Mutating a minibinder against a HigB family toxin

The starting design is an 86-residue helical minibinder that lays two helices across strands and loops of its target, a type II toxin-antitoxin system HigB family toxin from Cyanophyceae. Every structure and binding verdict here comes from computation, and none from measurement.

Target sequence: MELIGQYQLRKDAAKYGDTHRTIEAWMRVVEEAEWSNITQVRKTYPSADYVKGRTVFNIKGNSYRLITVIDYSLQIIVYETFLTHAEYDKYQF

Starting design: QKERRKKKLQRVLVVFLRNFNEAEEDSILSKEEVKLYDKAVKKMIKMLKKAKSGDDDGDEAERIVVEVVVAADEFMEEMARKRRRQ

Backbone model:
Amino acid sequence: MELIGQYQLRKDAAKYGDTHRTIEAWMRVVEEAEWSNITQVRKTYPSADYVKGRTVFNIKGNSYRLITVIDYSLQIIVYETFLTHAEYDKYQF
Amino acid sequence: QKERRKKKLQRVLVVFLRNFNEAEEDSILSKEEVKLYDKAVKKMIKMLKKAKSGDDDGDEAERIVVEVVVAADEFMEEMARKRRRQ
Repeated sequence: MELIGQYQLRKDAAKYGDTHRTIEAWMRVVEEAEWSNITQVRKTYPSADYVKGRTVFNIKGNSYRLITVIDYSLQIIVYETFLTHAEYDKYQF
Repeated sequence: QKERRKKKLQRVLVVFLRNFNEAEEDSILSKEEVKLYDKAVKKMIKMLKKAKSGDDDGDEAERIVVEVVVAADEFMEEMARKRRRQ
């Protein structure tokens, strides 16, 4: 899929010292993926979730939430925001 | 400046795609609205690619960003009206 927002994702995730390798791996998987629906996303990332138009990934187990928006027809995924678990609990969808 | 423009385009794209996904889930999109959405998203992606390659004209790129923001705002306002009437 075409990933949009890589620079901003790297910048936001870099605030946390333990995310770099996991985020780079996630970006590579996404760029090579041809997901058609959330079921296919979950074959790669079983804890991925759909919430009010967003697809949410767990990063570093439950430590972080990576919020994205996917259009399967256009094969694009757009970075929205990167949150800690605590920030996600307060996030307004 | 170039980076600020890319960040603005990305944010508009996020809001637009998100609202489209919700509207599709609620079954409130007309065929005409789907066509306008598709055209606007493709235009935004094309502009993001031009900004990445560094061959965009700053003034033209800024005019197009404004156009895209206006179109996205009109789309979101229409979707909000439909949800209130549903």

On the binder's first helix, Leu13, Val14 and Leu17 cover a hydrophobic patch formed by the target's Ile4, Val69, Ile76 and Val78. Binder Asn21 hydrogen-bonds to the target backbone at Gly53 and Ile70. From the second helix, Val41 and Ile45 add nonpolar contacts, Tyr37 hydrogen-bonds to target Asp71, and Lys49 forms a salt bridge with target Glu2. Each round mutates the binder, working from the best design so far.

1. Suppose we change Gln10 to Trp, Arg18 to Ser and Glu22 to Tyr. Is that an upgrade for binding? Prediction: no, a downgrade, so the starting design stays. All three lie on the first helix. Trp10 keeps glutamine's hydrogen bond to the backbone of target Tyr79 and adds packing, while Tyr22 rests on target Lys52 as glutamate does. Ser18 gives up a salt bridge with target Glu80, but no one mutation can be blamed.

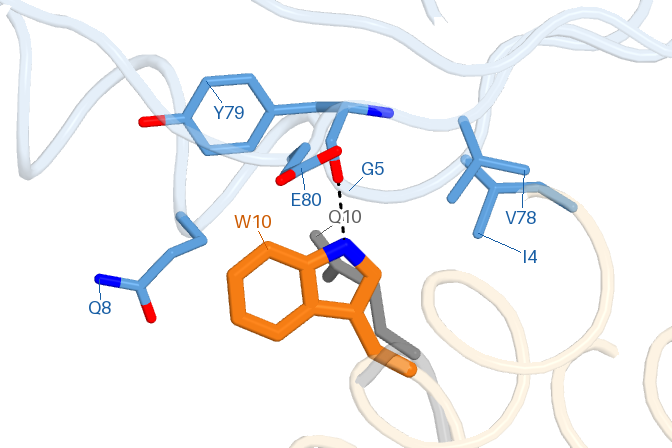
Gln10 to Trp near target Gln8, Tyr79 and Glu80, with the old side chain gray, the new one orange and target residues blue. These views use one predicted model apiece and draw its polar contacts as dashes; the description keeps to bonds found in a majority of the models.

2. Is the variant with Leu17 to Tyr, Glu25 to Tyr and Lys42 to Ala a poorer binder? Prediction: yes, far poorer, and it is dropped. Beforehand, Leu17 nestles among target Val69, Ile76 and Val78, Glu25 lies against target Tyr50, and Lys42 grazes target Leu74. The variant cannot be placed reliably, so its contacts are unknown. A bulky, polar-tipped tyrosine may fit leucine's site badly.

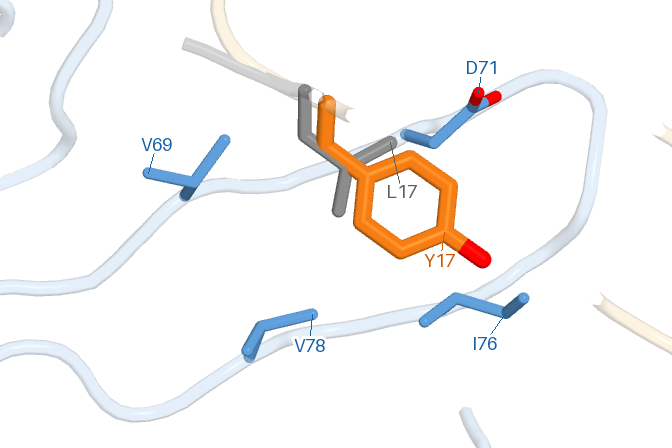
Leu17 to Tyr with target Val69, Asp71, Ile76 and Val78.

3. Does Gln10 to Glu reduce binding? Prediction: no, it increases it greatly, and the mutation is carried forward. Position 10 trades its hydrogen bond to the backbone of target Tyr79 for packing against target Ile4, and binder Leu17 shifts from target Val78 toward Asp71. Glutamate is about glutamine's size, so the added negative charge may matter, though no salt bridge appears to explain the gain.

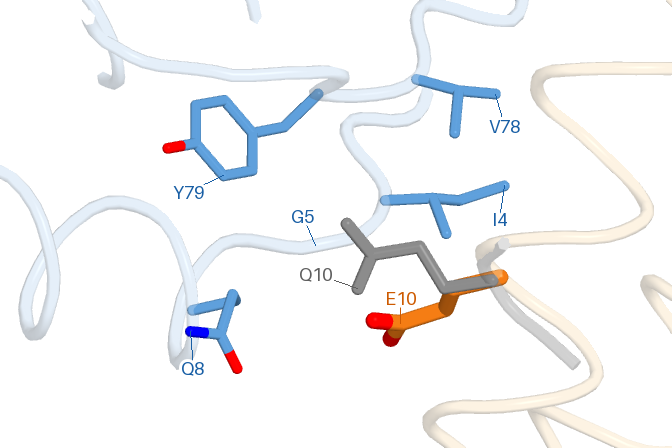
Gln10 to Glu with target Ile4, Val78 and Tyr79.

4. Would we regret ordering Glu3 to Arg, Glu25 to Asp and Asp38 to Asn? Prediction: no, binding improves, and all three are kept. The shorter Asp25 preserves a hydrogen bond and packing with target Tyr50, while positions 3 and 38 still only brush target Tyr7 and Leu74, respectively. Elsewhere in the binder, Tyr37 settles against target Asp71, Leu13 leaves target Ile4, and Lys49 loses its salt bridge. These mixed changes offer no clear cause.

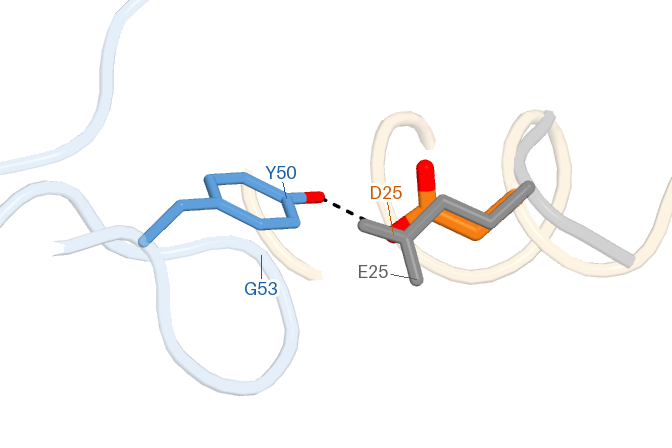
Glu25 to Asp with target Tyr50 and Gly53.

5. True or false: Arg11 to Lys, Leu17 to Asn and Lys49 to Asp together favor binding? Prediction: false; they strongly disfavor it and are discarded. The binder sits differently, and position 11 loses its hydrogen bond to the backbone of target Glu80. Asn17 leaves leucine's site to bond with the target backbone at Leu3 and Gly5, while Asp49 pairs with target Arg54. The new polar contacts may be a poor exchange for a hydrophobic anchor.

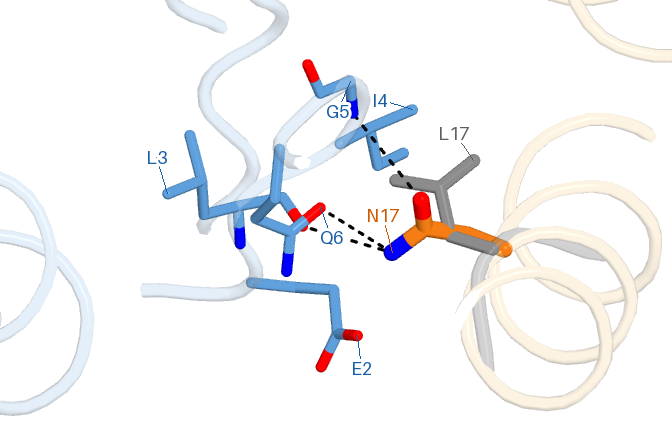
Leu17 to Asn with target Leu3, Ile4 and Gly5, the old binder overlaid on the new pose.

6. Do Lys7 to Leu and Leu48 to Val make the design bind better? Prediction: no, it binds worse, and neither is kept. Leu7 lies more closely against target Gln8 than lysine does, and binder Arg3 gains packing with target Tyr7. On the second helix, Val48 still reaches target Ile4. The contacts do not explain the decline, although valine is shorter than leucine and less comfortable in a helix.

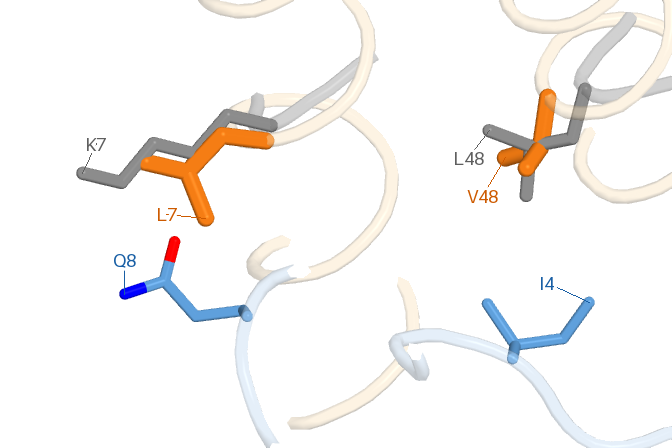
Leu48 to Val and Lys7 to Leu with target Ile4 and Gln8.

7. Suppose we combine Glu10 to Met with Leu48 to Val. Is that an upgrade? Prediction: no, a large downgrade, so both are dropped. Met10 stays on target Ile4 but lacks the charge, and Val48 now scarcely reaches that residue. Binder Leu17 and Tyr37 lose their packing with target Asp71, and binder Val14 leaves target Val78. New hydrophobic contacts from binder Leu13, Leu17 and Ile45 apparently fail to compensate.

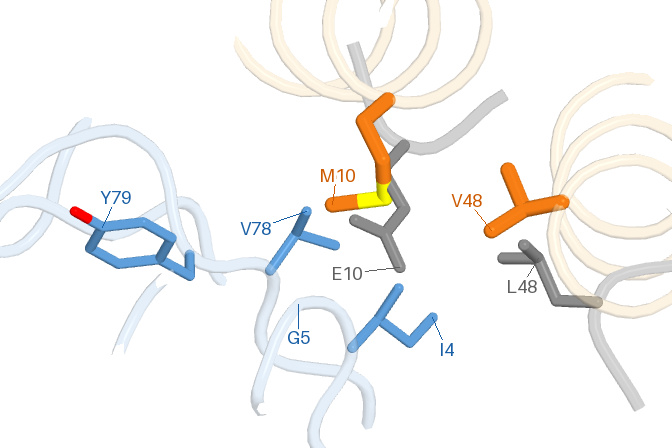
Glu10 to Met and Leu48 to Val with target Ile4, Val78 and Tyr79.

8. Is the variant with only Lys7 to Leu a poorer binder than the best design so far? Prediction: no, about equivalent, and Lys7 stays. Either side chain merely skims target Gln8. This suggests that Leu48 to Val is the costly mutation in round 6, though it is not tested alone.

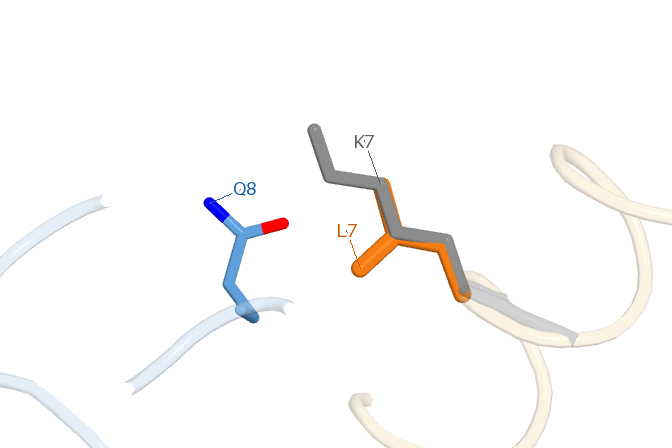
Lys7 to Leu with target Gln8.

9. Do Val14 to Ile and Tyr37 to Val reduce binding? Prediction: yes, sharply, and they are set aside. Val14 ordinarily fits against target Val78 and Glu80, and Tyr37 both touches and hydrogen-bonds to target Asp71. No dependable arrangement emerges for the variant. Valine cannot supply tyrosine's hydroxyl or reach, and isoleucine may crowd position 14, so either could be responsible.

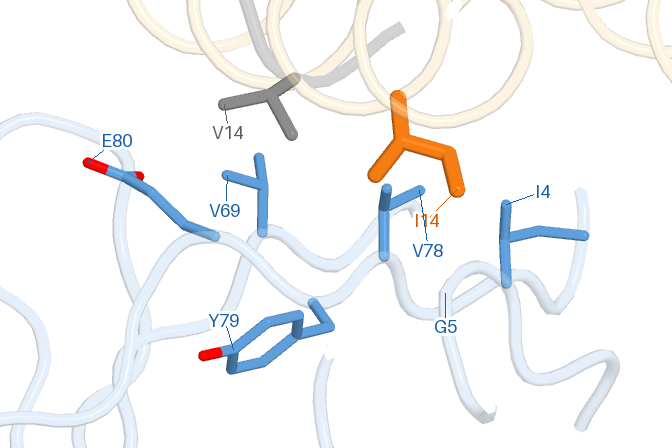
Val14 to Ile with target Val69, Val78 and Glu80, the variant overlaid on the earlier design's pose.

10. Would we regret ordering Gln1 to Ser and Val68 to Ala? Prediction: no, binding improves, and both join the best design so far. Position 1 is at the binder's tip and position 68 is on its third helix. Neither has lasting contact with the target before or after, so the contacts leave this gain unexplained.

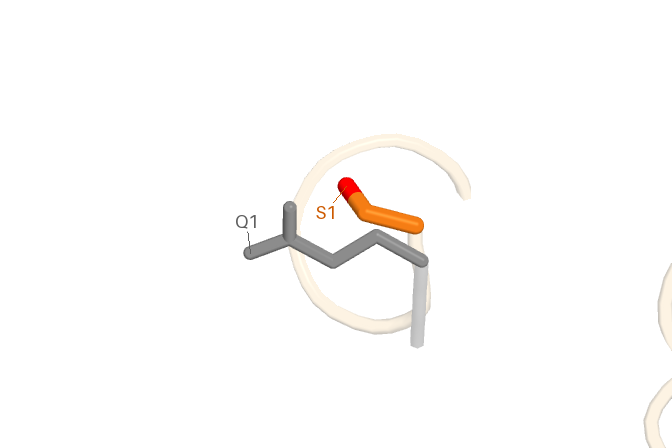
Gln1 to Ser, with no target residue near enough to draw.

11. True or false: Lys49 to His favors binding? Prediction: false; it strongly disfavors it, and lysine stays. In the best design so far, Lys49 again forms its salt bridge with target Glu2. Histidine, shorter and mostly uncharged, makes only a hydrogen bond there, and binder Tyr37 loses packing with target Asp71. A long, positive side chain seems better suited to holding this end of the second helix.

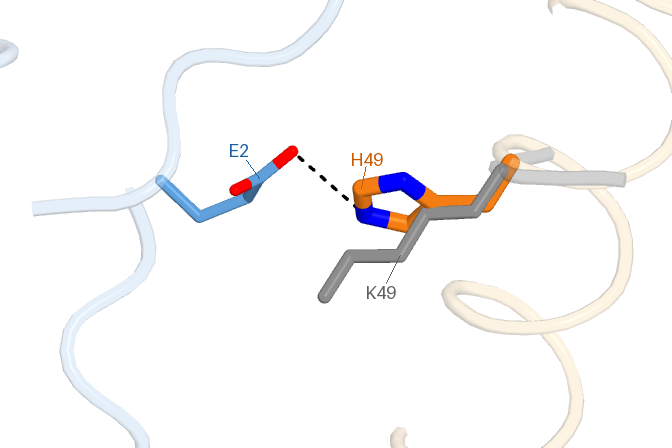
Lys49 to His with target Glu2.

12. Do Glu10 to Asn, Leu17 to Asn and Lys49 to Arg make the design bind better? Prediction: no, it binds far worse, and none is kept. The binder repositions, with residue 10 moving from target Ile4 to Leu74. Asn17 abandons leucine's site for hydrogen bonds to target Glu2 and the Leu3 backbone. Arg49, though still positive, loses the salt bridge and lands beside the like-charged target Arg54. As in round 5, asparagine at 17 accompanies a displaced binder.

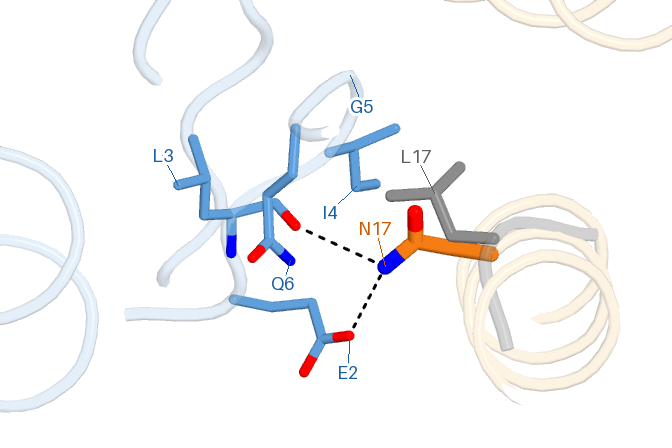
Leu17 to Asn with target Glu2, Leu3 and Ile4, the old binder overlaid on the new pose.

13. Suppose we change Leu17 to Ile. Is that an upgrade? Prediction: no, more of a wash, so leucine remains. Ile17 keeps contact with target Val69 and Ile76 but not Asp71, and binder Val14 takes over from binder Arg18 in touching target Val69. The patch appears to accept a differently branched hydrophobic side chain of the same size.

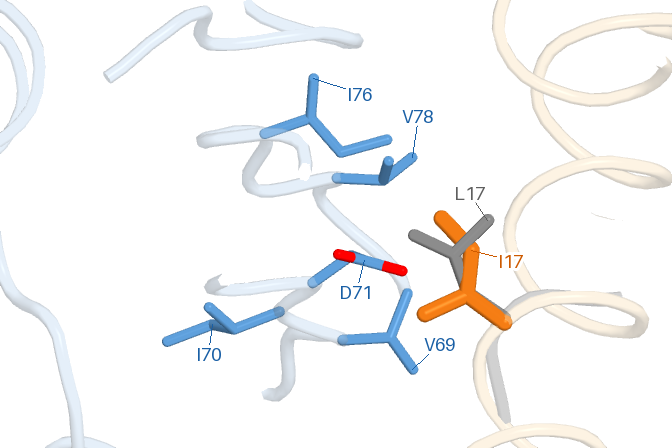
Leu17 to Ile with target Val69, Asp71 and Ile76.

14. Is the variant with Leu17 to Ile and Glu22 to Ile a poorer binder? Prediction: no, roughly equivalent, and it is not adopted. Of leucine's partners, Ile17 retains only target Val69, which binder Val14 now also touches. Ile22 leans on target Lys52 just as glutamate does, suggesting that a negative charge at 22 contributes little.

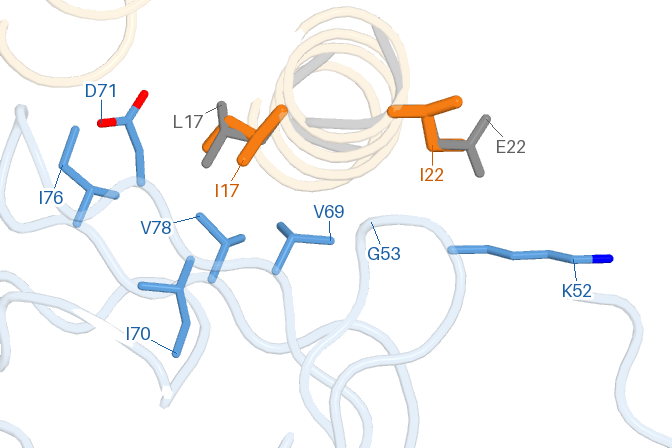
Leu17 to Ile and Glu22 to Ile with target Lys52, Val69 and Ile76.

15. Does Leu17 to Gln reduce binding? Prediction: yes, severely, and it is rejected. Leucine's contacts with target Val69, Asp71 and Ile76 disappear, Gln17 finds no stable partner, and the binder sits differently. This mutation isolates position 17. Burying an amide against a largely nonpolar surface is probably costly, which also fits both asparagine variants and the tolerance for isoleucine.

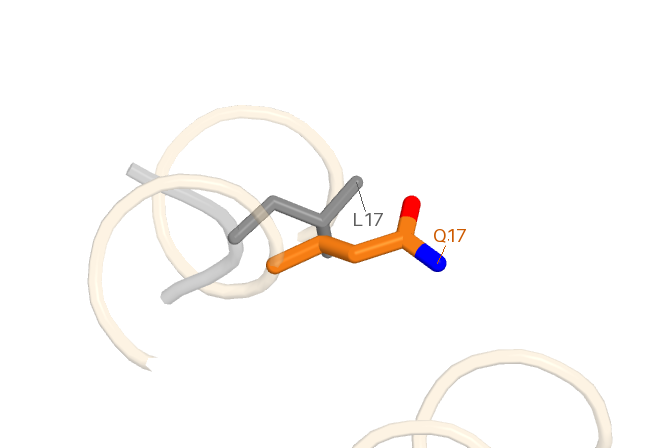
Leu17 to Gln, the old binder overlaid on the new pose, with no target residue near enough to draw.

16. Would we regret ordering Arg18 to Ala? Prediction: not really; binding is about unchanged, and arginine stays. By now Arg18 lacks its original salt bridge with target Glu80 and lies against target Gly53, Arg54 and Val69. Alanine keeps the latter two contacts and removes a positive charge beside target Arg54, so lost packing and relieved repulsion may cancel.

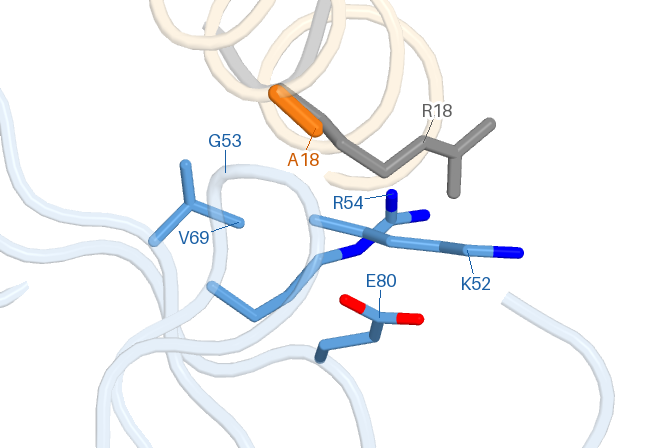
Arg18 to Ala with target Gly53, Arg54 and Val69.

The best design overall comes from round 10 and carries Gln1 to Ser, Glu3 to Arg, Gln10 to Glu, Glu25 to Asp, Asp38 to Asn and Val68 to Ala. It is predicted to bind far better than the start, with a confidently modelled interface.

Final design: SKRRRKKKLERVLVVFLRNFNEAEDDSILSKEEVKLYNKAVKKMIKMLKKAKSGDDDGDEAERIVVEAVVAADEFMEEMARKRRRQ

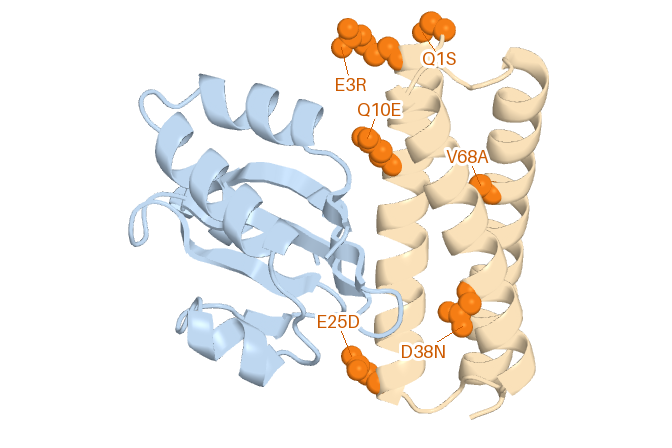
The whole final complex, with the target pale blue, the binder pale orange and side chains that differ from the start as orange spheres.

The predictions favor a binder that covers the target's Ile4, Val69, Ile76 and Val78 with aliphatic side chains: leucine or isoleucine at binder position 17, supported by Leu13, Val14, Ile45 and, probably in preference to valine, Leu48. They favor glutamate at 10, the only gain traced to a single mutation, and lysine at 49 opposite target Glu2. The binder's Asn21, Asp25 and Tyr37 supply hydrogen bonds around the patch, though their separate worth is untested, while positions 7, 18 and 22 tolerate some change. The predictions argue against polar side chains at 17 and histidine at 49 and, less certainly, against replacing Glu10 or the Val14 and Tyr37 pair.